# Nanobody substitutions at the surface of an SCP2 domain

Target, an SCP2 domain-containing protein from Sutcliffiella (possibly one domain of it): MSVKQAFEDLQKKMNENPEGIQRLSSVYQFDLTDDVTYQIVFKEGQVFILEDVEREADCTLQLSSGDVLKFIDGKLNTTMAFMTGKLKVKGDITLALKLQSAIEKYR

Starting nanobody (VHH): EVQLVESGGGLVQAGESLRLSCAASGSIASFFFIGWYRQPPGKQREGVAAIMIFRGADYAESVKGRFAISKANAKNTVYLQMNSLRPEDTAVYYCKVIKGDDSYWGQGTQVTVSS

Predicted complex (target, then binder):
């Protein structure tokens, strides 16, 4: 499964049942160490996927494509990845934690 | 600025328990990251356990089920309960906190587990 397909699948789940994302109103940037950059925008109970840097990001996550797939699937130990430097966060780290919690509602 | 002082290390036999403490110079209630790392002899520092503000406790696989991290906000202290200790747990243990954009480390406390 590609990173693009994984984000699109998550987007479908969230847009069909936005209760778990109603409080998100942020721009997340995913800088993949081995792939292109994605931006995931949460606005008014909807999710938009951008395959380019189009918005100023509130939170940037840098990790491998393999680890982002685990993150989307709720199988990444995010705390340990952060502790070991496999996940780097720029901007408001509390937003990264909120995103992880929201994703876990849709696994 | 935050100062951290670890204590509770020492020499113990395999199978025994130790409780490490990390006393902070200020309030720990607002820290979004509080964690324990360790550096075994001749190896790189590795993560052991952490509490993140919205997630509760997480552990390295090698210590899961044996170690427990906790905090007492009223005492500004972080704890690491280490049960069923093994010789491979021998290391200098460090606490770390992140406040805003800044990381703060303690000086470390030595834990030595003999067979």
């Amino acid at each position: 499964m590609s990173v693009k397909q994984a984000f699109e699948d998550l987007q479908k789940k969230m847009n069909e049942n936005p209760e778990g994302i109603q409080r998100l109103s942020s721009v997340y940037q995913f800088d993949l160490t081995d792939d292109v950059t994605y931006q995931i925008v949460f606005k008014e109970g909807q999710v938009f996927i951008l395959e380019d840097v189009e918005r100023e990001a509130d939170c940037t996550l840098q990790l491998s494509s393999g680890d982002v797939l685990k993150f989307i699937d709720g199988k990444l130990n995010t705390t340990m990845a952060f502790m070991t430097g496999k996940l780097k966060v720029k901007g408001d780290i509390t937003l990264a934690l909120k995103l992880q919690s929201a994703i876990e509602k849709y696994r | 600025e935050v100062q951290l002082v670890e204590s509770g290390g020492g020499l113990v036999q395999a199978g025994e328990s130790l409780r490490l403490s990390c006393a902070a110079s200020g309030s720990i209630a607002s820290f979004f990251f509080i964690g324990w790392y360790r550096q075994p002899p001749g190896k790189q520092r590795e993560g052991v356990a952490a509490i993140m503000i919205f997630r509760g406790a997480d552990y390295a696989e090698s210590v899961k089920g044996r170690f427990a991290i906790s905090k007492a906000n009223a005492k500004n202290t972080v704890y690491l309960q280490m049960n069923s200790l093994r010789p491979e747990d021998t290391a200098v243990y460090y606490c770390k906190v992140i406040k805003g954009d800044d990381s703060y480390w303690g000086q470390g406390t030595q834990v030595t587990v003999s067979s």

The site was largely helical, with a hydrophobic patch formed by target Phe82, Met83, Ile93 and Leu97 and polar contacts at Thr79, Thr94 and Gln100. The starting nanobody met it with all three CDR loops and framework Tyr37. Residues are numbered sequentially along each chain, with no antibody scheme applied. All structures and effects on binding were computed from a model of the interface, and none was measured.

## 1. F32A

Binder Phe32, in CDR1, rested against target Ile93. The alanine design scored above the start and became the parent sequence. Ala32 only grazed target Ile93 and Thr94. Binder Asp58 switched its hydrogen bond from target Thr79 to Asn77, and binder Tyr37 lost its bond to the target Met83 backbone, so removing the ring may have let the nanobody settle differently.

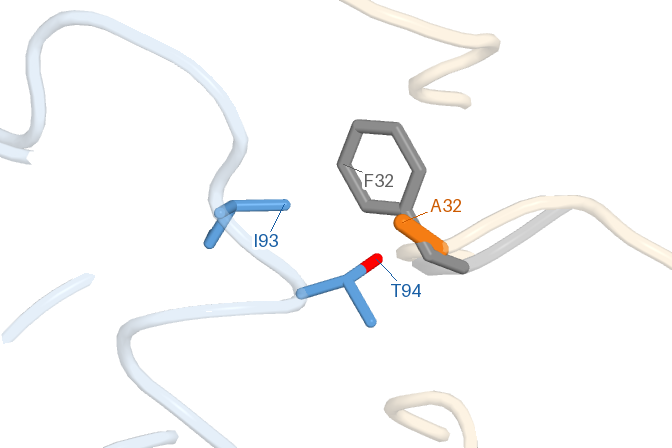
F32A beside target Ile93 and Thr94, with the old side chain gray, the new one orange and target residues blue. Here and below, any dashes link polar atoms that lie close in one sampled model; some don't hold up in repeat predictions, and the text doesn't count them.

## 2. F33N

The neighboring CDR1 residue, Phe33, lay against target Phe82 and Met83. Asparagine was strongly disfavored by the calculation. The nanobody could not be placed reliably, perhaps because a small polar amide is a poor cover for these hydrophobic side chains.

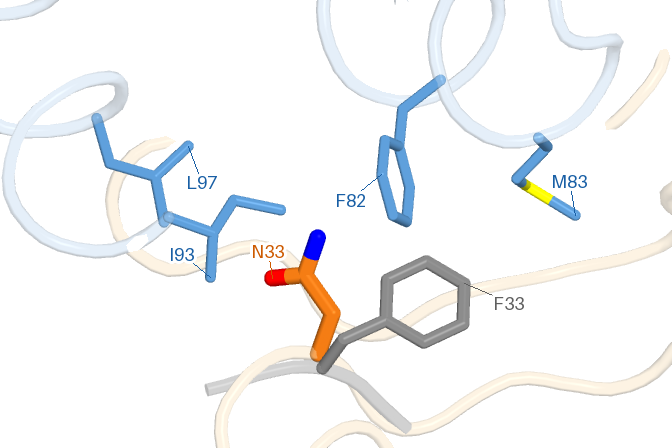
F33N overlaid on the parent's pose, with target Phe82, Met83, Ile93 and Leu97.

## 3. F33Y

This design added a hydroxyl to the same ring that met target Phe82 and Met83. The predicted effect was positive, and F33Y was carried forward. Tyr33 kept the Phe82 contact, while binder Met52 reached target Ile93 and binder Asp101 reached target Gly91. Tyrosine probably preserved aromatic packing while adjusting the surrounding fit.

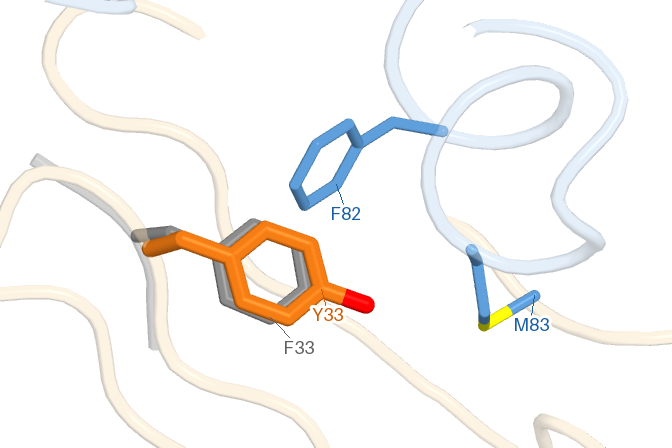
F33Y with target Phe82 and Met83.

## 4. A50Y+D58N

In CDR2, Ala50 lightly touched target Thr79 and Met83, while binder Asp58 hydrogen-bonded to target Asn77 and leaned on Thr79. The pair ranked far worse than the parent sequence and yielded no dependable pose. Crowding by the tyrosine is plausible, although neither substitution was tested alone.

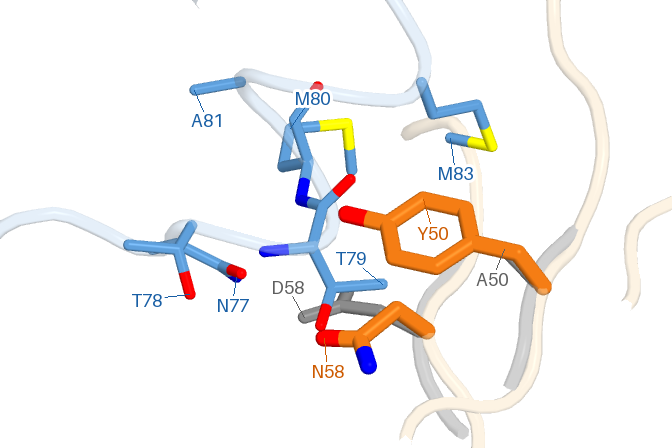
A50Y+D58N overlaid on the parent's pose, near target Asn77, Thr79, Met80 and Met83.

## 5. I53H

Ile53 of CDR2 made only glancing contact with target Thr94 and Leu97. Histidine was predicted to be deleterious. It brushed Leu97 alone, and target Ile93 exchanged its contact with binder Met52 for one with Ile98. The more polar ring may have disturbed the loop's position.

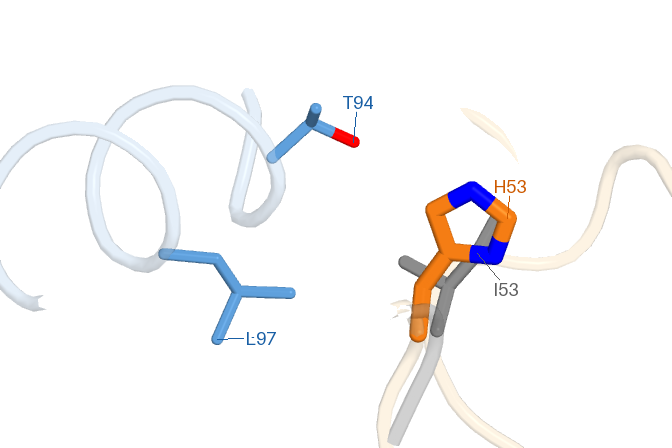
I53H with target Thr94 and Leu97.

## 6. R55D

Arg55 of CDR2 lay along target Gln100, hydrogen-bonded to Ser101 and formed a salt bridge with Glu104. The charge reversal scored below the parent sequence. Asp55 retained only a faint contact, with target Thr79, and binder Tyr37 left target Met83. A short acid probably offered little packing and suited the Glu104 region poorly.

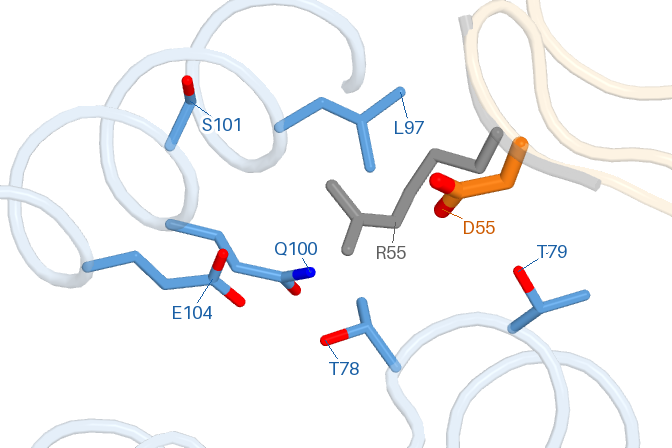
R55D with target Thr79, Gln100, Ser101 and Glu104.

## 7. R55G

Glycine removed the binder side chain that reached target Gln100, Ser101 and Glu104. The calculation disfavored it. Gly55 had no lasting contact with the target, suggesting a cost for losing those interactions without replacement, and possibly for loosening the loop.

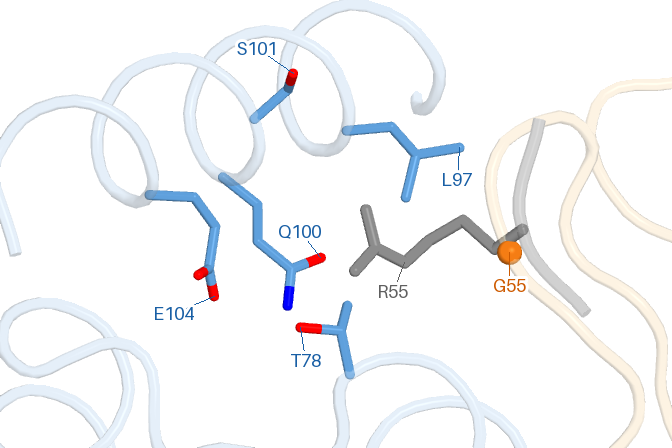
R55G with target Gln100, Ser101 and Glu104.

## 8. I53L

Binder Ile53, at the fringe of target Thr94 and Leu97, was exchanged for its isomer. The predicted effect was neutral, and the parent sequence was retained. Leu53 made the same light contacts, consistent with its similar size and hydrophobicity. Binder Ile98 gained target Ile93, while binder Arg55 lost its bond to target Ser101.

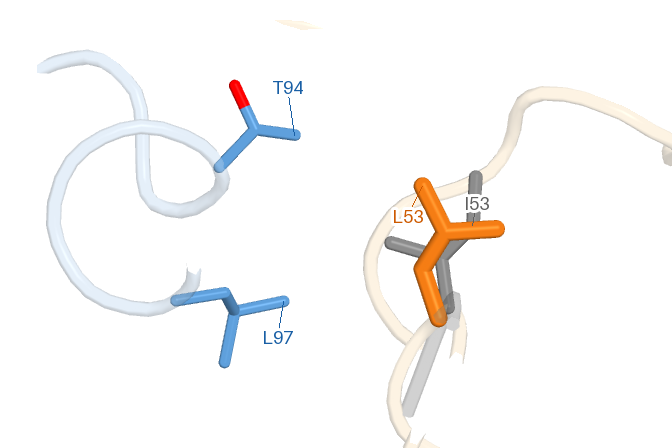
I53L with target Thr94 and Leu97.

## 9. Y33V

Binder Tyr33 sat against target Phe82. With valine there, the design scored far below the parent sequence. Val33 still touched Phe82 and added target Ile93, which binder Met52 lost. The contacts alone do not explain so large a drop, but a small branched group may not replace a broad aromatic face.

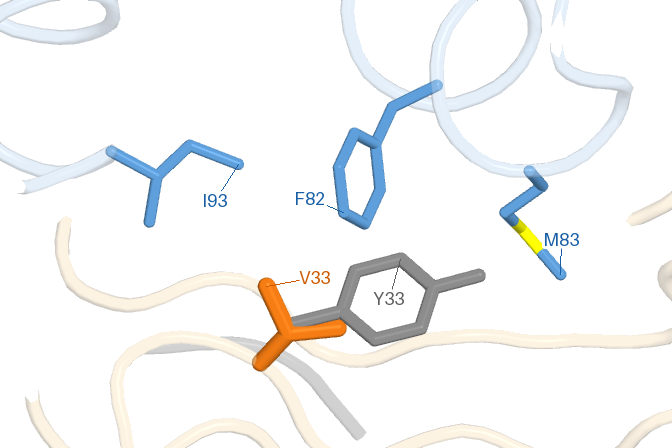
Y33V with target Phe82, Met83 and Ile93.

## 10. A50T

Binder Ala50 lay just within reach of target Thr79 and Met83. Threonine had a large negative predicted effect. It pressed more closely on Met83, with no contacts gained or lost elsewhere. The position may lack room for a branched side chain, or may bury the hydroxyl without a partner.

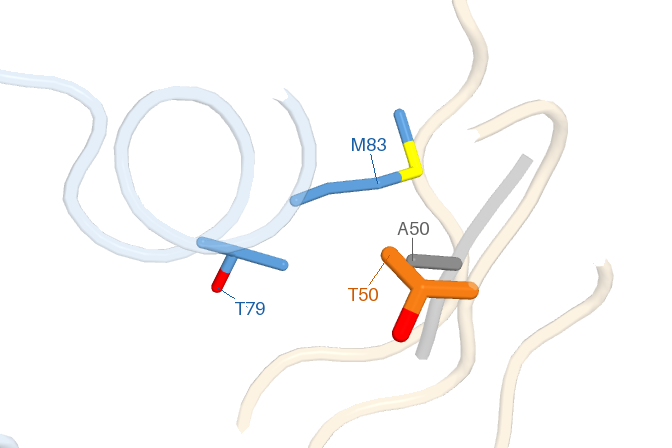
A50T with target Thr79 and Met83.

## 11. A32D

Binder Ala32 skimmed target Ile93 and Thr94. Aspartate ranked worse. It made fuller contact with both residues but brought its carboxylate close to target Asp92, so repulsion between like charges probably outweighed the added packing.

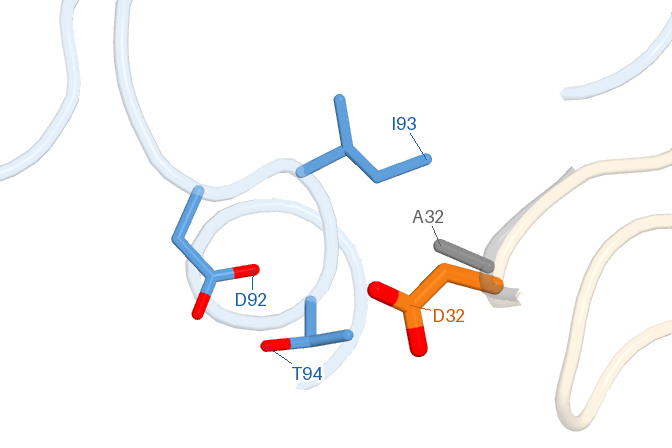
A32D with target Asp92, Ile93 and Thr94.

## 12. Y33W

A larger ring replaced binder Tyr33 against target Phe82. This design scored below the parent sequence. Trp33 spread across target Thr79, Phe82 and Met83, but binder Met52 lost target Ile93. The penalty was milder than for valine, suggesting that aromatic character helped but the indole was oversized.

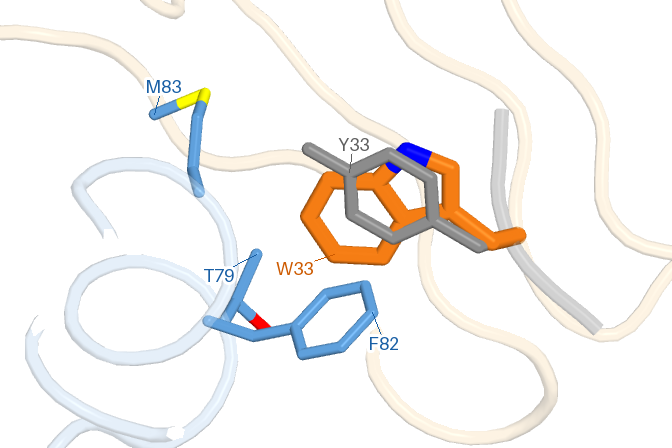
Y33W with target Thr79, Phe82 and Met83.

## 13. I53W+K96Y

Binder Ile53 brushed target Thr94 and Leu97, and Lys96 of CDR3 brushed target Phe82. Together the substitutions were predicted to be deleterious. Trp53 found no stable partner and Tyr96 stayed marginal, while binder Tyr37, Met52 and Arg55 each lost a packing contact. Added bulk may have shifted the interface, though the two effects cannot be separated.

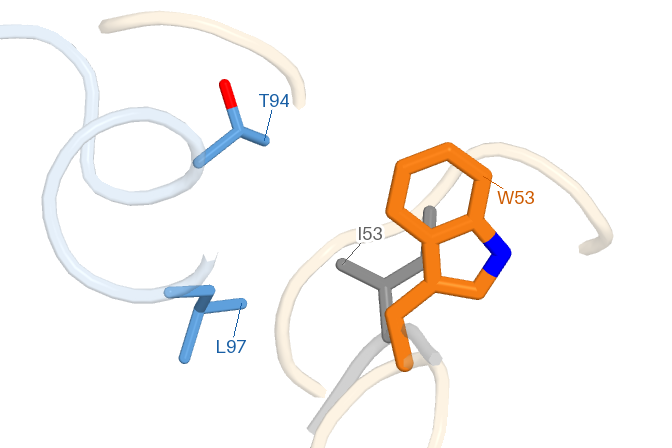
I53W with target Thr94 and Leu97.

## 14. D58A+Y59F

In CDR2, Asp58 hydrogen-bonded to target Asn77 and touched Thr79, while binder Tyr59 grazed target Met80 and Met83. The calculation favored the pair, and this design became the parent sequence. Ala58 nestled against target Thr79 and Met80, Phe59 remained peripheral, and the binder Gly56 backbone gained a hydrogen bond to Thr79. A less polar surface may have suited the target methionines, but neither substitution can be credited alone.

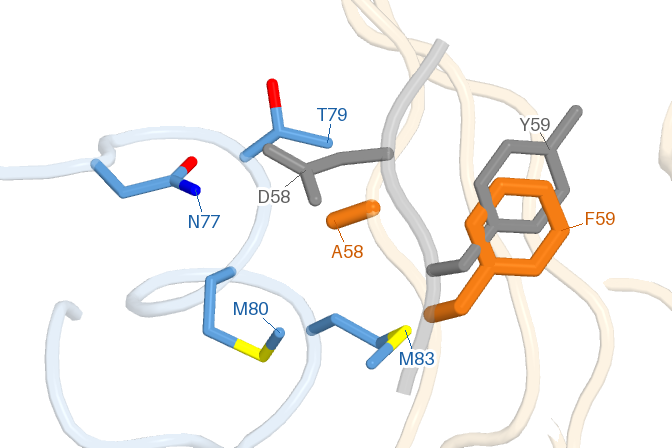
D58A+Y59F with target Asn77, Thr79, Met80 and Met83.

## 15. R55Y

Binder Arg55 now hydrogen-bonded to both target Gln100 and Ser101 and kept its salt bridge with Glu104. Tyrosine ranked worse than the new parent sequence. It lay against target Leu97 and Gln100 and bonded to the backbone of Leu97 and Ser101, which apparently did not compensate for the arginine's interactions.

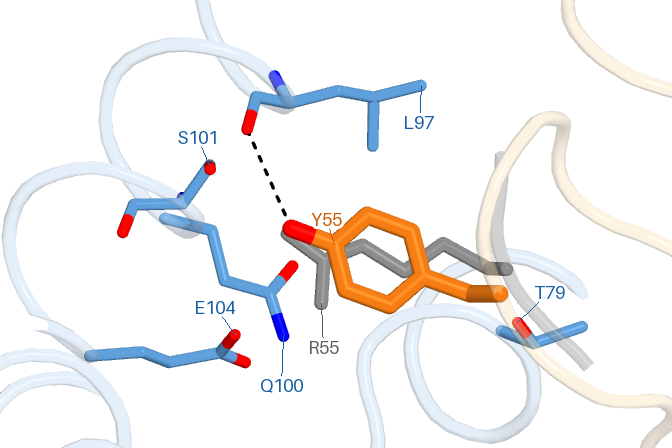
R55Y with target Leu97, Gln100, Ser101 and Glu104.

## 16. R55F

Phenylalanine took away the polar group through which binder Arg55 engaged target Gln100, Ser101 and Glu104. The predicted effect was negative. Phe55 contacted target Leu97 and Gln100 without hydrogen bonds. As with tyrosine, a rigid ring seemed a poorer match for this edge of the site.

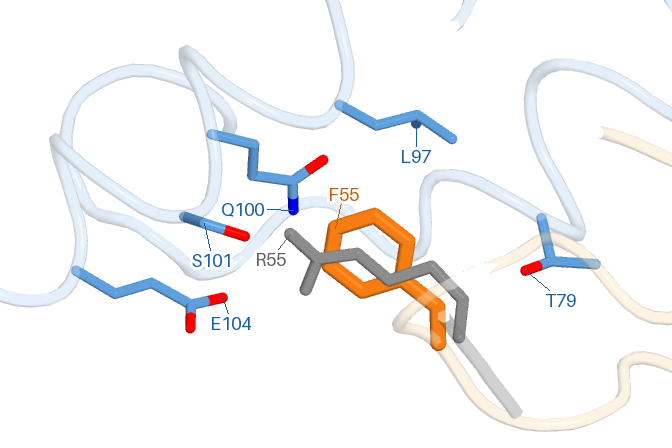
R55F with target Leu97, Gln100, Ser101 and Glu104.

## 17. A50F

In the current parent sequence, binder Ala50 sat directly against target Met83. Phenylalanine was predicted to be strongly deleterious, and no trustworthy placement emerged. Taken with the threonine result, this pointed to a space too tight for larger side chains.

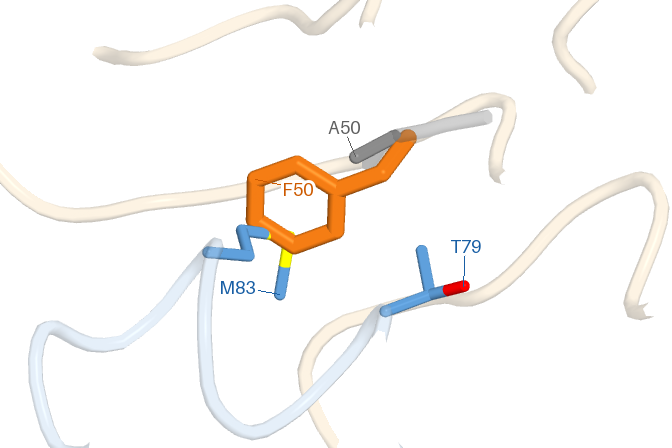
A50F overlaid on the parent's pose, with target Thr79 and Met83.

## 18. I51L+M52S

Ile51 of CDR2 scarcely reached target Thr79, whereas binder Met52 spanned target Thr78, Thr79, Phe82, Ile93 and Leu97. The design scored below the parent sequence. Ser52 kept only Thr79, adding a hydrogen bond to it, and binder Arg55 lost its bonds to target Gln100 and Ser101. Loss of methionine's hydrophobic reach is the likelier cause, although it was not isolated.

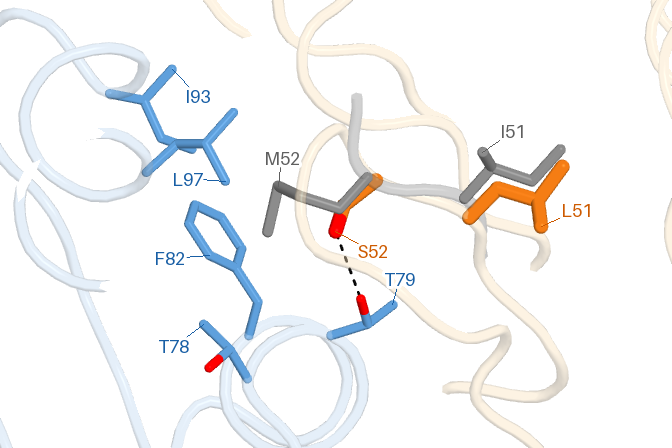
I51L+M52S with target Thr78, Thr79, Phe82, Ile93 and Leu97.

## 19. R55L

Leucine replaced binder Arg55, the partner of target Gln100, Ser101 and Glu104. The design ranked about level with the parent sequence, which was kept. Leu55 instead met target Thr78, a contact that binder Met52 gave up. The salt bridge therefore appeared dispensable, perhaps because aliphatic packing nearby could stand in for it.

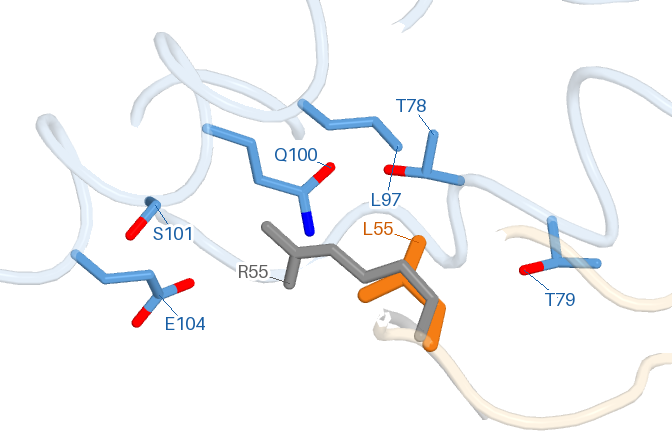
R55L with target Thr78, Gln100, Ser101 and Glu104.

## The best design and what the predictions favor

Design 14, carrying F32A+F33Y+D58A+Y59F, was the best overall. It ranked far better than the start, and its interface was predicted with moderate confidence.

Final sequence: EVQLVESGGGLVQAGESLRLSCAASGSIASFAYIGWYRQPPGKQREGVAAIMIFRGAAFAESVKGRFAISKANAKNTVYLQMNSLRPEDTAVYYCKVIKGDDSYWGQGTQVTVSS

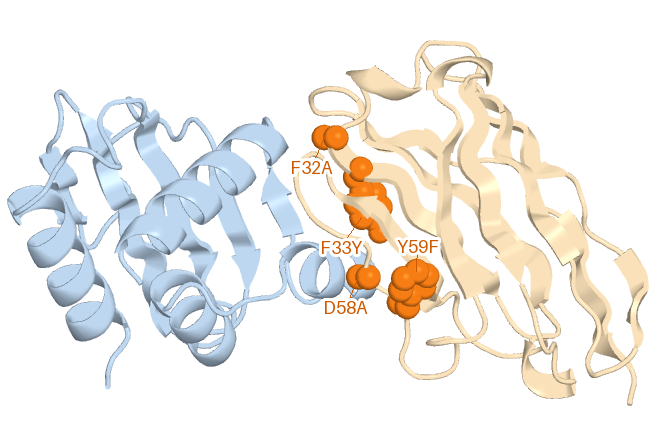
The final complex, with the target pale blue, the binder pale orange and side chains that differ from the start as orange spheres.

The predictions favor a binder that covers the hydrophobic patch with side chains of closely matched size. Binder position 33 is best served by a single aromatic ring against target Phe82, preferably tyrosine. Binder Met52 reaches across the patch, and Ala50 fits against target Met83. In CDR3, Ile98 meets target Phe82 and Ile93, and Asp101 meets target Gly91 and the Asp92 backbone, though neither binder residue was varied.

Around this core, the calculations prefer alanine at binder position 32, isoleucine or leucine at 53, and Ala58 with Phe59 as a pair. Position 55 accepts either arginine, reaching target Gln100, Ser101 and Glu104, or leucine against target Thr78.

The predictions argue against enlarging binder Ala50, placing a small residue or tryptophan at 33, putting an acid at 32 near target Asp92, and using aspartate, glycine or the tested aromatics at 55. Shortening Met52 was also disfavored, though only tested alongside I51L. Several disfavored side chains gained contacts, so suitable size and charge appear to matter more here than touching more of the target.